Nanobody design against a transcriptional repressor from Terriglobia

Target sequence: MTKESFHVQSRNTRQKEAIRTAFLTEDRPLSPEETLNYAQEQVEGISIATIYRNISTLVEERWLTPVDIPGESTRYEVAGKGHHHHFRCNSCGKVFEMPGCGINGSNKPKLPRGFRATSHEFFLFGLCPSCK

Starting nanobody, numbered sequentially along the chain: DVQLVESGGGLVQPGGSLRLSCAASGDISSGVVLGWYRQAPGKQRELVATILGNYRTEYADSVKGRFTISRDNAKNTVYLQMNSLRPEDTAVYYCNAMKLGPNGPVDDYWGQGTLVTVSS

Structure prediction before any mutation:
Amino acid sequence: MTKESFHVQSRNTRQKEAIRTAFLTEDRPLSPEETLNYAQEQVEGISIATIYRNISTLVEERWLTPVDIPGESTRYEVAGKGHHHHFRCNSCGKVFEMPGCGINGSNKPKLPRGFRATSHEFFLFGLCPSCK
Amino acid sequence: DVQLVESGGGLVQPGGSLRLSCAASGDISSGVVLGWYRQAPGKQRELVATILGNYRTEYADSVKGRFTISRDNAKNTVYLQMNSLRPEDTAVYYCNAMKLGPNGPVDDYWGQGTLVTVSS
Repeated sequence: MTKESFHVQSRNTRQKEAIRTAFLTEDRPLSPEETLNYAQEQVEGISIATIYRNISTLVEERWLTPVDIPGESTRYEVAGKGHHHHFRCNSCGKVFEMPGCGINGSNKPKLPRGFRATSHEFFLFGLCPSCK
Repeated sequence: DVQLVESGGGLVQPGGSLRLSCAASGDISSGVVLGWYRQAPGKQRELVATILGNYRTEYADSVKGRFTISRDNAKNTVYLQMNSLRPEDTAVYYCNAMKLGPNGPVDDYWGQGTLVTVSS
């Protein structure tokens, strides 16, 4: 390995760690731009292109999972969490986790006769505590 | 898929200007990072500039203040305006588009390159 290769590997490790720290600290779905903003506080000069490549790698490694909100660009969250749903603030645009499944017992939707549901997605939109 | 075609390269004197164009076919809407990279002979390809949306731009230190990246959504085209060119800017310039796929892998698209030569 040349000096340049060694240096690049060391910097890449710090960048990847800064990105993982952003996701762990915020503990909510982040957009690539939000990830950049947090990671830049830890590693000067990190680019949006670097964020995209690292998010892709972390998804391939199953460390992150995509969160698709209708009409929105994709966010990413730490993988391996149980079934949960998401809340999007209409004011600041941040996305938050809602722990657990909001559909149970008496809250289950009624289905027409003969229909069997195999999955669901549930999104809430409103104002977060900071924007209330 | 995205296809990218660069144009506008050529021979220019030091201190001169060139405008590179990258025509895209396919979706380069918001959420796609568009960029210009360059590769001089015997060197690694390096980032020159990126643009996300119409507002977030980033530049390599070596080109700050001299190069400007921009896009025209109506023409599906990204530009690199290069002013105050130096011999050190001599390279093949590549257009790049980066999309995060639905399952997370980066879809990374490259043009064929356009040669810029800065020489007396």

All structures and outcomes here are predictions from a model, and none has been checked by experiment.

Trial 1. G53S added a small side chain in CDR2 of the starting design, at a glycine with no steady target contact. Predicted binding was much weaker, and the mutation was dropped. The variant could not be placed reliably on the target. No lost contact explains this, but the loop may need a backbone shape that only glycine adopts easily.

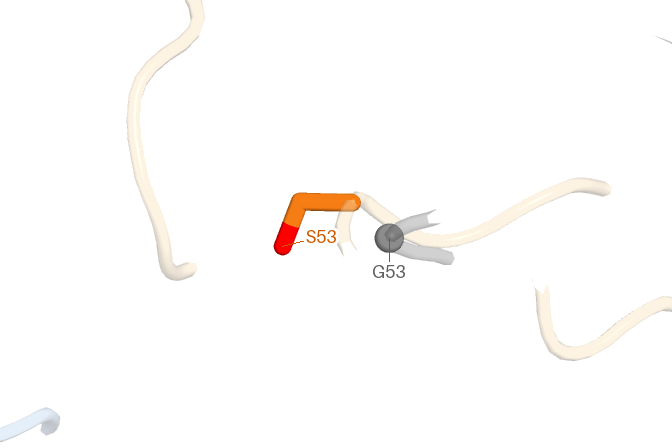
G53S, with no target residue near enough to draw; close-ups show the old side chain in gray, the new one in orange and target residues in blue. In every panel, a dashed line is a polar contact in that particular model; some don't hold up in repeat predictions, and the text doesn't count them.

Trial 2. T50I/P102A changed a CDR2 threonine that grazed target I48 and a CDR3 proline that grazed target P66 and D68. The pair scored below the current lead, still the starting design, and was set aside. Its pose was uncertain. Extra bulk at binder position 50 or a looser CDR3 could each have been responsible.

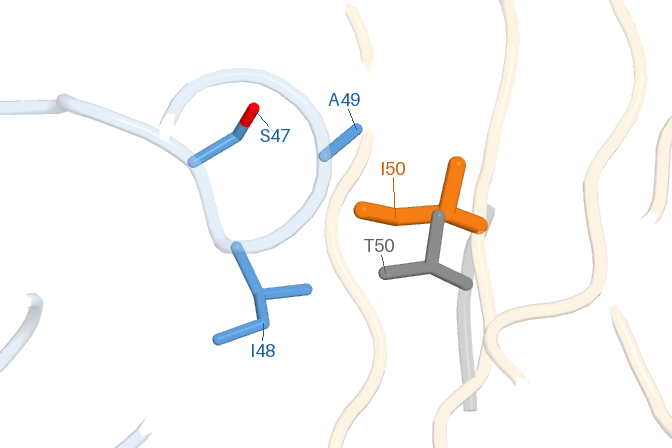
T50I beside target S47, I48 and A49.

Trial 3. E58D shortened a CDR2 glutamate that lay against target S47 and I48 and hydrogen-bonded to the I48 backbone. Predicted binding was about the same, so the glutamate stayed. The aspartate reached only target S47, suggesting that this side chain's contacts with I48 were dispensable.

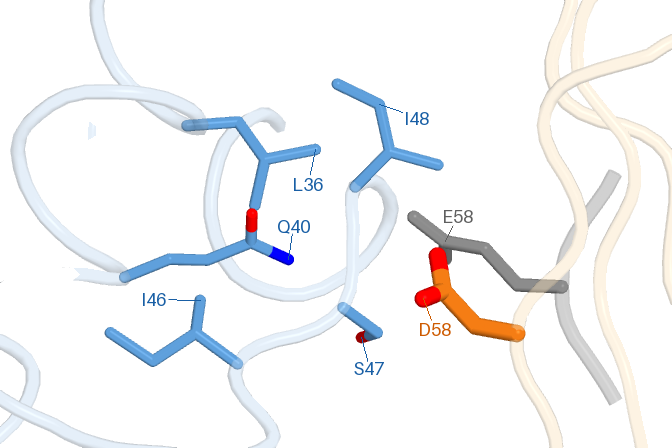
E58D with target L36, Q40, I46, S47 and I48.

Trial 4. N103Y put an aromatic ring in CDR3, replacing an asparagine with no lasting target contact. The variant scored level with the current lead and was not kept. The tyrosine rested on target P66, while binder R56, P102 and V106 gained packing against target E33, T74 and Y52, respectively. More contacts did not add up to a better prediction.

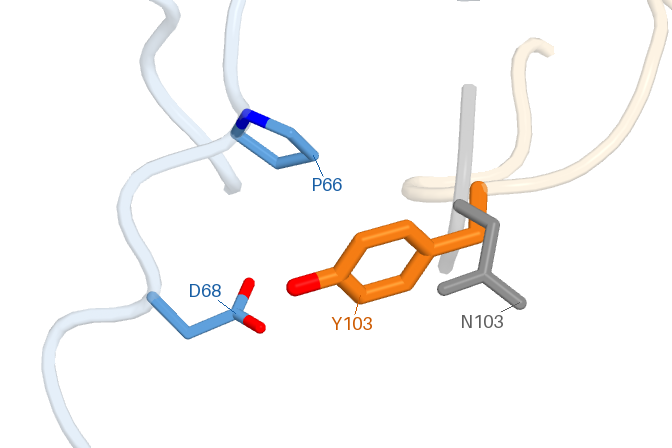
N103Y near target P66 and D68.

Trial 5. L100F enlarged a CDR3 leucine that nestled among target Y52, I55, S56 and Y76. The variant was expected to be a far weaker binder and was discarded. No dependable pose emerged. This largely hydrophobic patch probably selects for shape as well, and a rigid ring may not fit where leucine did.

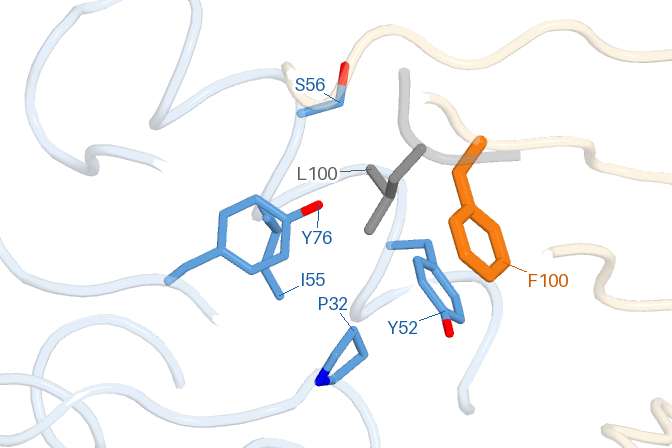
L100F among target P32, Y52, I55, S56 and Y76.

Trial 6. G101E/D108E introduced two glutamates in CDR3, where G101 had brushed target Y76 and D108 had formed a salt bridge with target R53. Together they were predicted to boost binding, and the variant became the current lead. Binder E101 still only brushed Y76, and E108 kept the bridge. A longer acid may meet the arginine more comfortably, or replacing glycine may steady the loop, but neither mutation was tested alone.

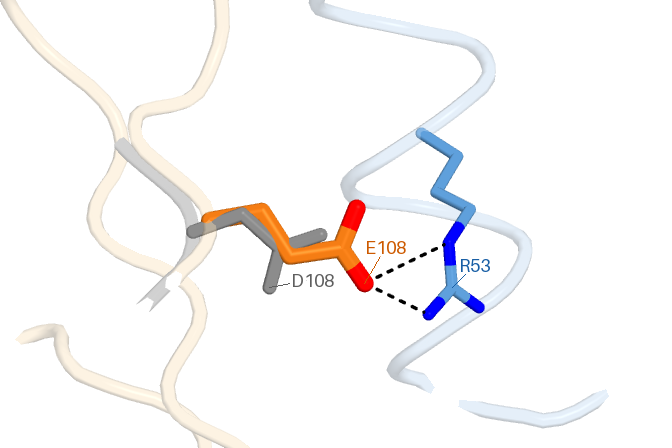
D108E and target R53.

Trial 7. G31F/N96Q altered a CDR1 glycine whose backbone hydrogen-bonded to target Y52, along with a CDR3 asparagine that had no steady target contact. The pair scored far below the current lead and was rejected. The model found no convincing pose. With both mutations present, the loss could not be pinned on the ring, and an effect of N96Q on the nanobody's own structure was also possible.

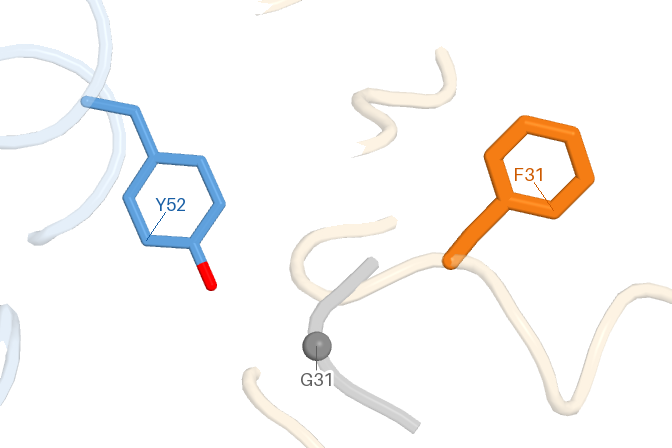
G31F near target Y52, with the variant laid onto the earlier design's pose.

Trial 8. Y55F/V106A removed a hydroxyl in CDR2 and trimmed a side chain in CDR3. Binder Y55 had packed against and hydrogen-bonded to target E33, while V106 had packed against target S56 and bonded to it through its backbone. Predicted binding was weaker, and neither mutation was kept. F55 lost steady contact, and A106 retained only the backbone bond. The lost valine packing may have mattered, though its effect was not isolated.

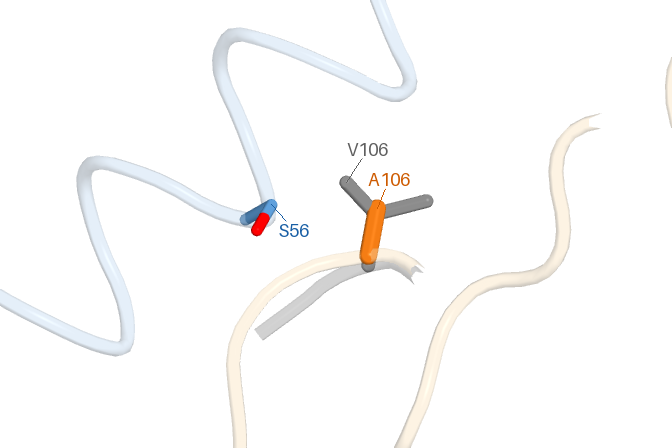
V106A beside target S56.

Trial 9. L52E placed a charge in CDR2, where the leucine had rested against target E33 and I48. It was predicted to diminish binding sharply and was dropped. The variant had no reliable pose. A likely cause was a negative charge forced next to the acidic E33 and the hydrophobic I48 of the target.

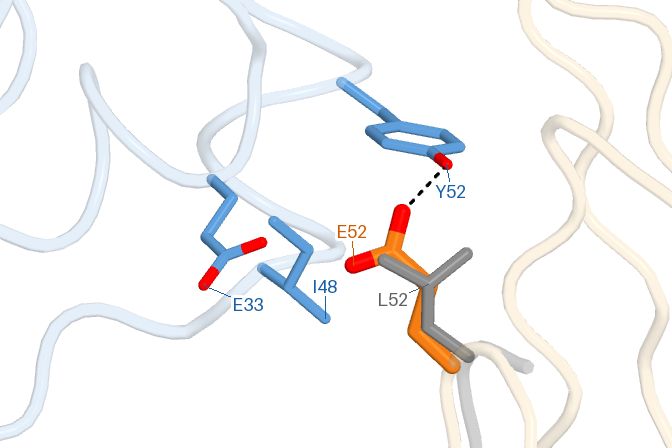
L52E with target E33, I48 and Y52.

Trial 10. E58L/L100I replaced the CDR2 glutamate that contacted target S47 and I48, and the CDR3 leucine that sat among target Y52, I55, S56 and Y76. The variant was expected to be a much weaker binder, so the current lead stood. Its placement was uncertain. Isoleucine branches closer to the backbone than leucine, so a shape mismatch would agree with trial 5, but E58L could also have been responsible.

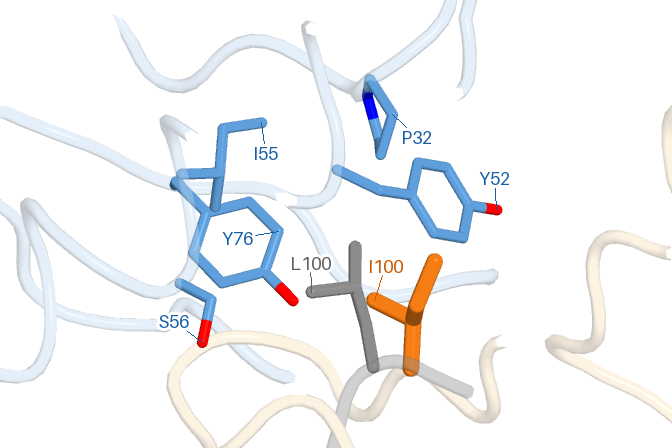
L100I among target P32, Y52, I55, S56 and Y76, with the variant laid onto the earlier design's pose.

Trial 11. P102M exchanged the CDR3 proline, now lightly touching target P66 and T74, for a long, flexible residue. It scored below the current lead and was not adopted. The methionine did pack against target P66 and D68, but that apparently failed to make up for the proline. As may have happened in trial 2, the loop perhaps lost useful rigidity.

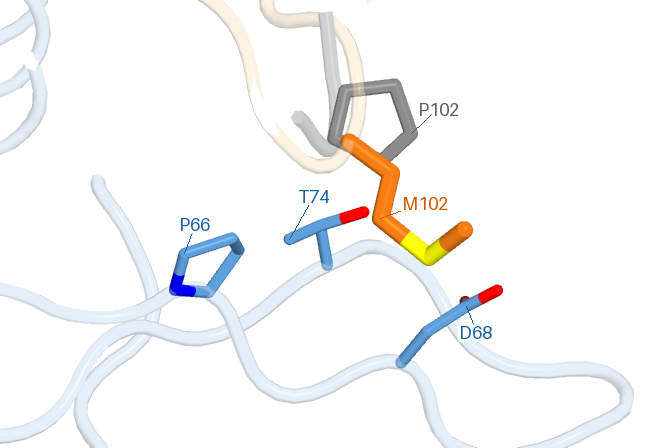
P102M near target P66, D68 and T74.

Trial 12. P105T replaced another CDR3 proline, which skimmed target S56 and E60. Predicted binding was stronger, and the mutation joined the current lead. The threonine itself only skimmed target S56, but binder E101 gained a backbone hydrogen bond to target Y76. Meanwhile, binder E58 lost its contacts with target I48, and V106 lost its backbone bond to target S56. These shifts do not clearly explain the gain; the loop may have settled better without this proline.

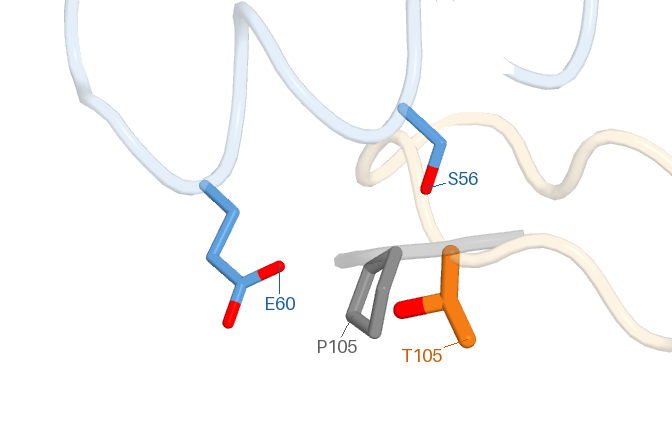
P105T beside target S56 and E60.

Trial 13. Y55G removed the CDR2 side chain that packed against and hydrogen-bonded to target E33. Predicted binding was essentially unchanged, and the tyrosine was retained. The glycine made no steady contact, but binder N54 took over bonding to target E33, R56 bonded to target Q40, and E58 regained its bond to the backbone of target I48. Neighbors seemed able to compensate, which made V106A the likelier, though unproven, cause of the loss in trial 8.

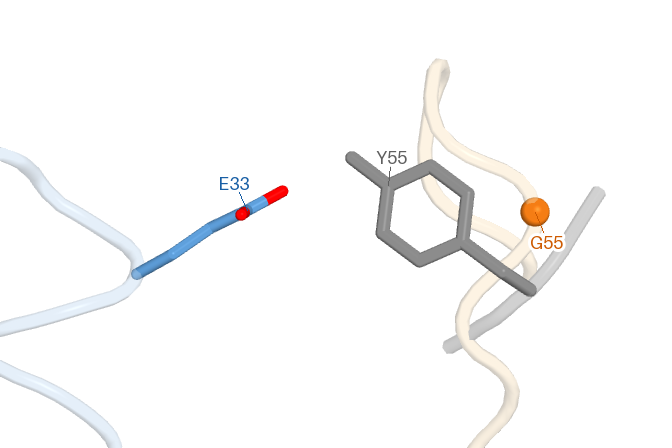
Y55G and target E33.

Trial 14. R56F swapped out a CDR2 arginine that formed a salt bridge with target E33, lay against target L36 and hydrogen-bonded to target N37. The variant was expected to be a weaker binder and was left behind. The phenylalanine found no stable contact, and binder Y55 also let go of target E33, although E58 recovered its contacts with target I48. This acidic, polar side of the target helix probably favors a positive partner.

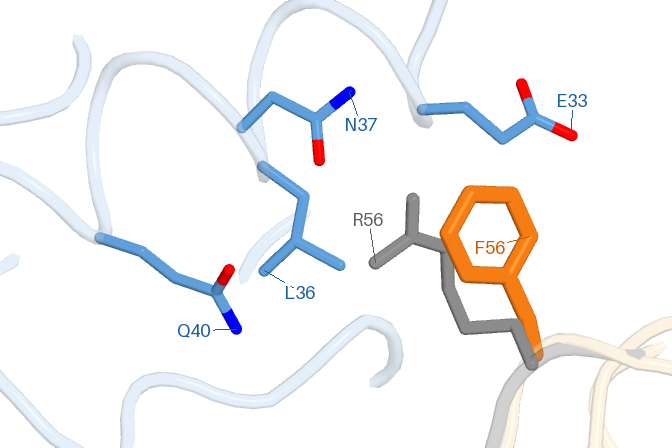
R56F with target E33, L36, N37 and Q40.

Trial 15. R56E/G104K reversed the charge of that same arginine and added a lysine in CDR3, at a glycine whose backbone bonded to target S56. The pair scored far below the current lead and was discarded. No trustworthy pose was found. Repulsion from target E33 would fit trial 14, but the lysine may also have crowded the interface or distorted the loop.

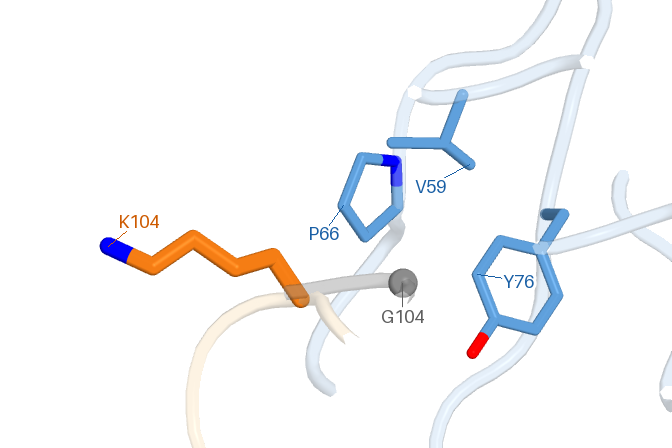
G104K near target V59, P66 and Y76.

Trial 16. G31W put the largest side chain on the CDR1 glycine whose backbone hydrogen-bonded to target Y52. This was predicted to boost binding, and the variant became the current lead. The tryptophan had no steady target contact. Instead, binder V32 packed against target Y52, N54 bonded to target E33, and E58 bonded to the backbone of target I48. Binder V33 left target I48, and Y55 left target E33. The benefit was probably indirect, through repositioned loops. Since a large ring was tolerated here, N96Q became the stronger suspect in trial 7.

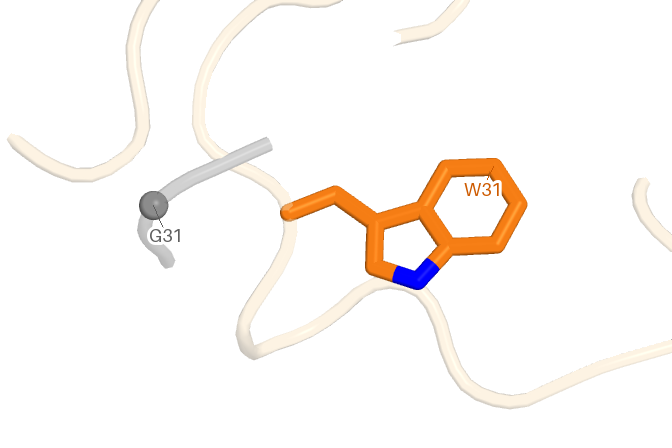
G31W, with the old binder laid onto the new pose and no target residue near enough to draw.

Trial 17. M98D replaced a CDR3 methionine that lay across target A49, Y52 and R53. Predicted binding was far weaker, and the methionine stayed. The variant could not be positioned with confidence. Despite the nearby target arginine, a short acid probably could not cover this helical surface and would be costly to bury.

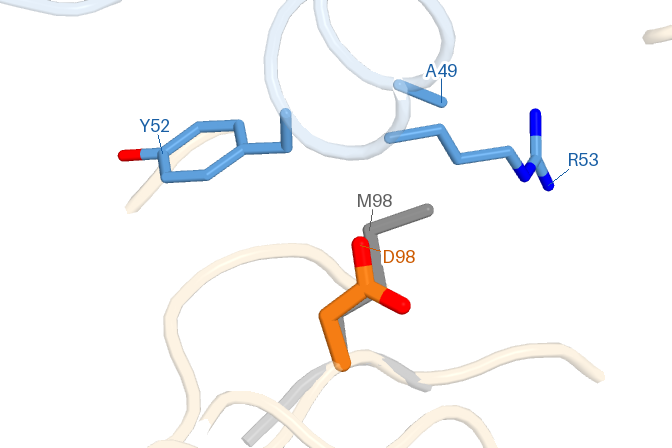
M98D with target A49, Y52 and R53, the variant laid onto the earlier design's pose.

Trial 18. L52Q put a neutral amide in place of the CDR2 leucine that touched target E33 and I48. It scored about the same as the current lead and was not carried forward. The glutamine kept the packing on target I48 and hydrogen-bonded to target E33. Binder V33 gained contact with target I48 and V106 with target Y52, while M98 lost its contact with that tyrosine. Glutamine and glutamate are similar in shape, so charge was the likely problem in trial 9.

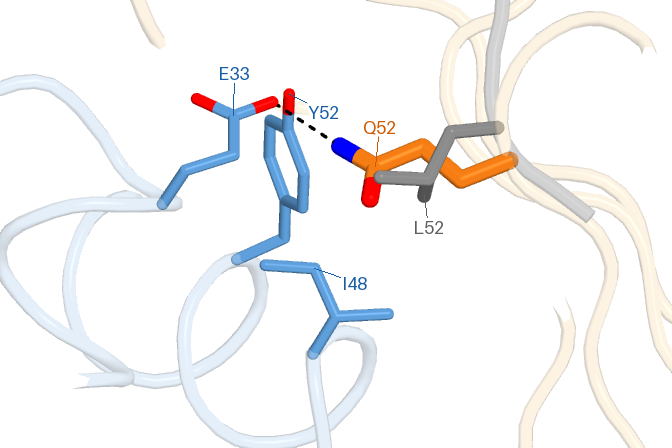
L52Q with target E33, I48 and Y52.

The best design overall came from trial 16 and carried G31W/G101E/P105T/D108E. It scored far above the starting design, and its interface was modelled with confidence.

Final sequence: DVQLVESGGGLVQPGGSLRLSCAASGDISSWVVLGWYRQAPGKQRELVATILGNYRTEYADSVKGRFTISRDNAKNTVYLQMNSLRPEDTAVYYCNAMKLEPNGTVDEYWGQGTLVTVSS

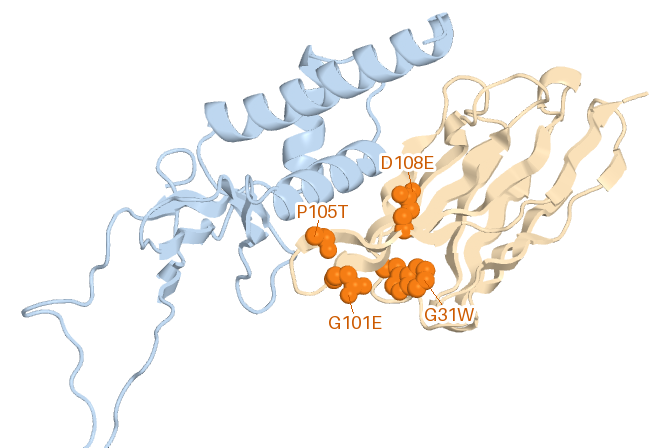
The final complex, with the target in pale blue, the binder in pale orange and the side chains that differ from the start as orange spheres.

The predictions favor a binder that covers the helical surface around target I48, A49 and Y52 with uncharged, mostly hydrophobic side chains. In the final design, binder V32, V33 and M98 packed against target Y52, with M98 also covering A49 and R53. Binder position 52 met target I48 and accepted leucine or glutamine.

On either side, the predictions favor complementary charges. Target E33 paired with binder R56, supported by a hydrogen bond from N54. Target R53 paired with an acid at binder position 108, supported by framework Y37. Binder E58 bonded to the backbone of target I48, though aspartate served about as well earlier. CDR3 completed the interface, with T105 against target V59 and the backbones of G104 and V106 bonded to target Y76 and S56.

Loop shape also appears to matter. The predictions favor W31 and T105 while keeping G53, P102 and L100, even though the leucine was not among the final steady contacts. They argue against acids at binder positions 52 and 98, a phenylalanine at 100, and removing the positive charge that faces target E33.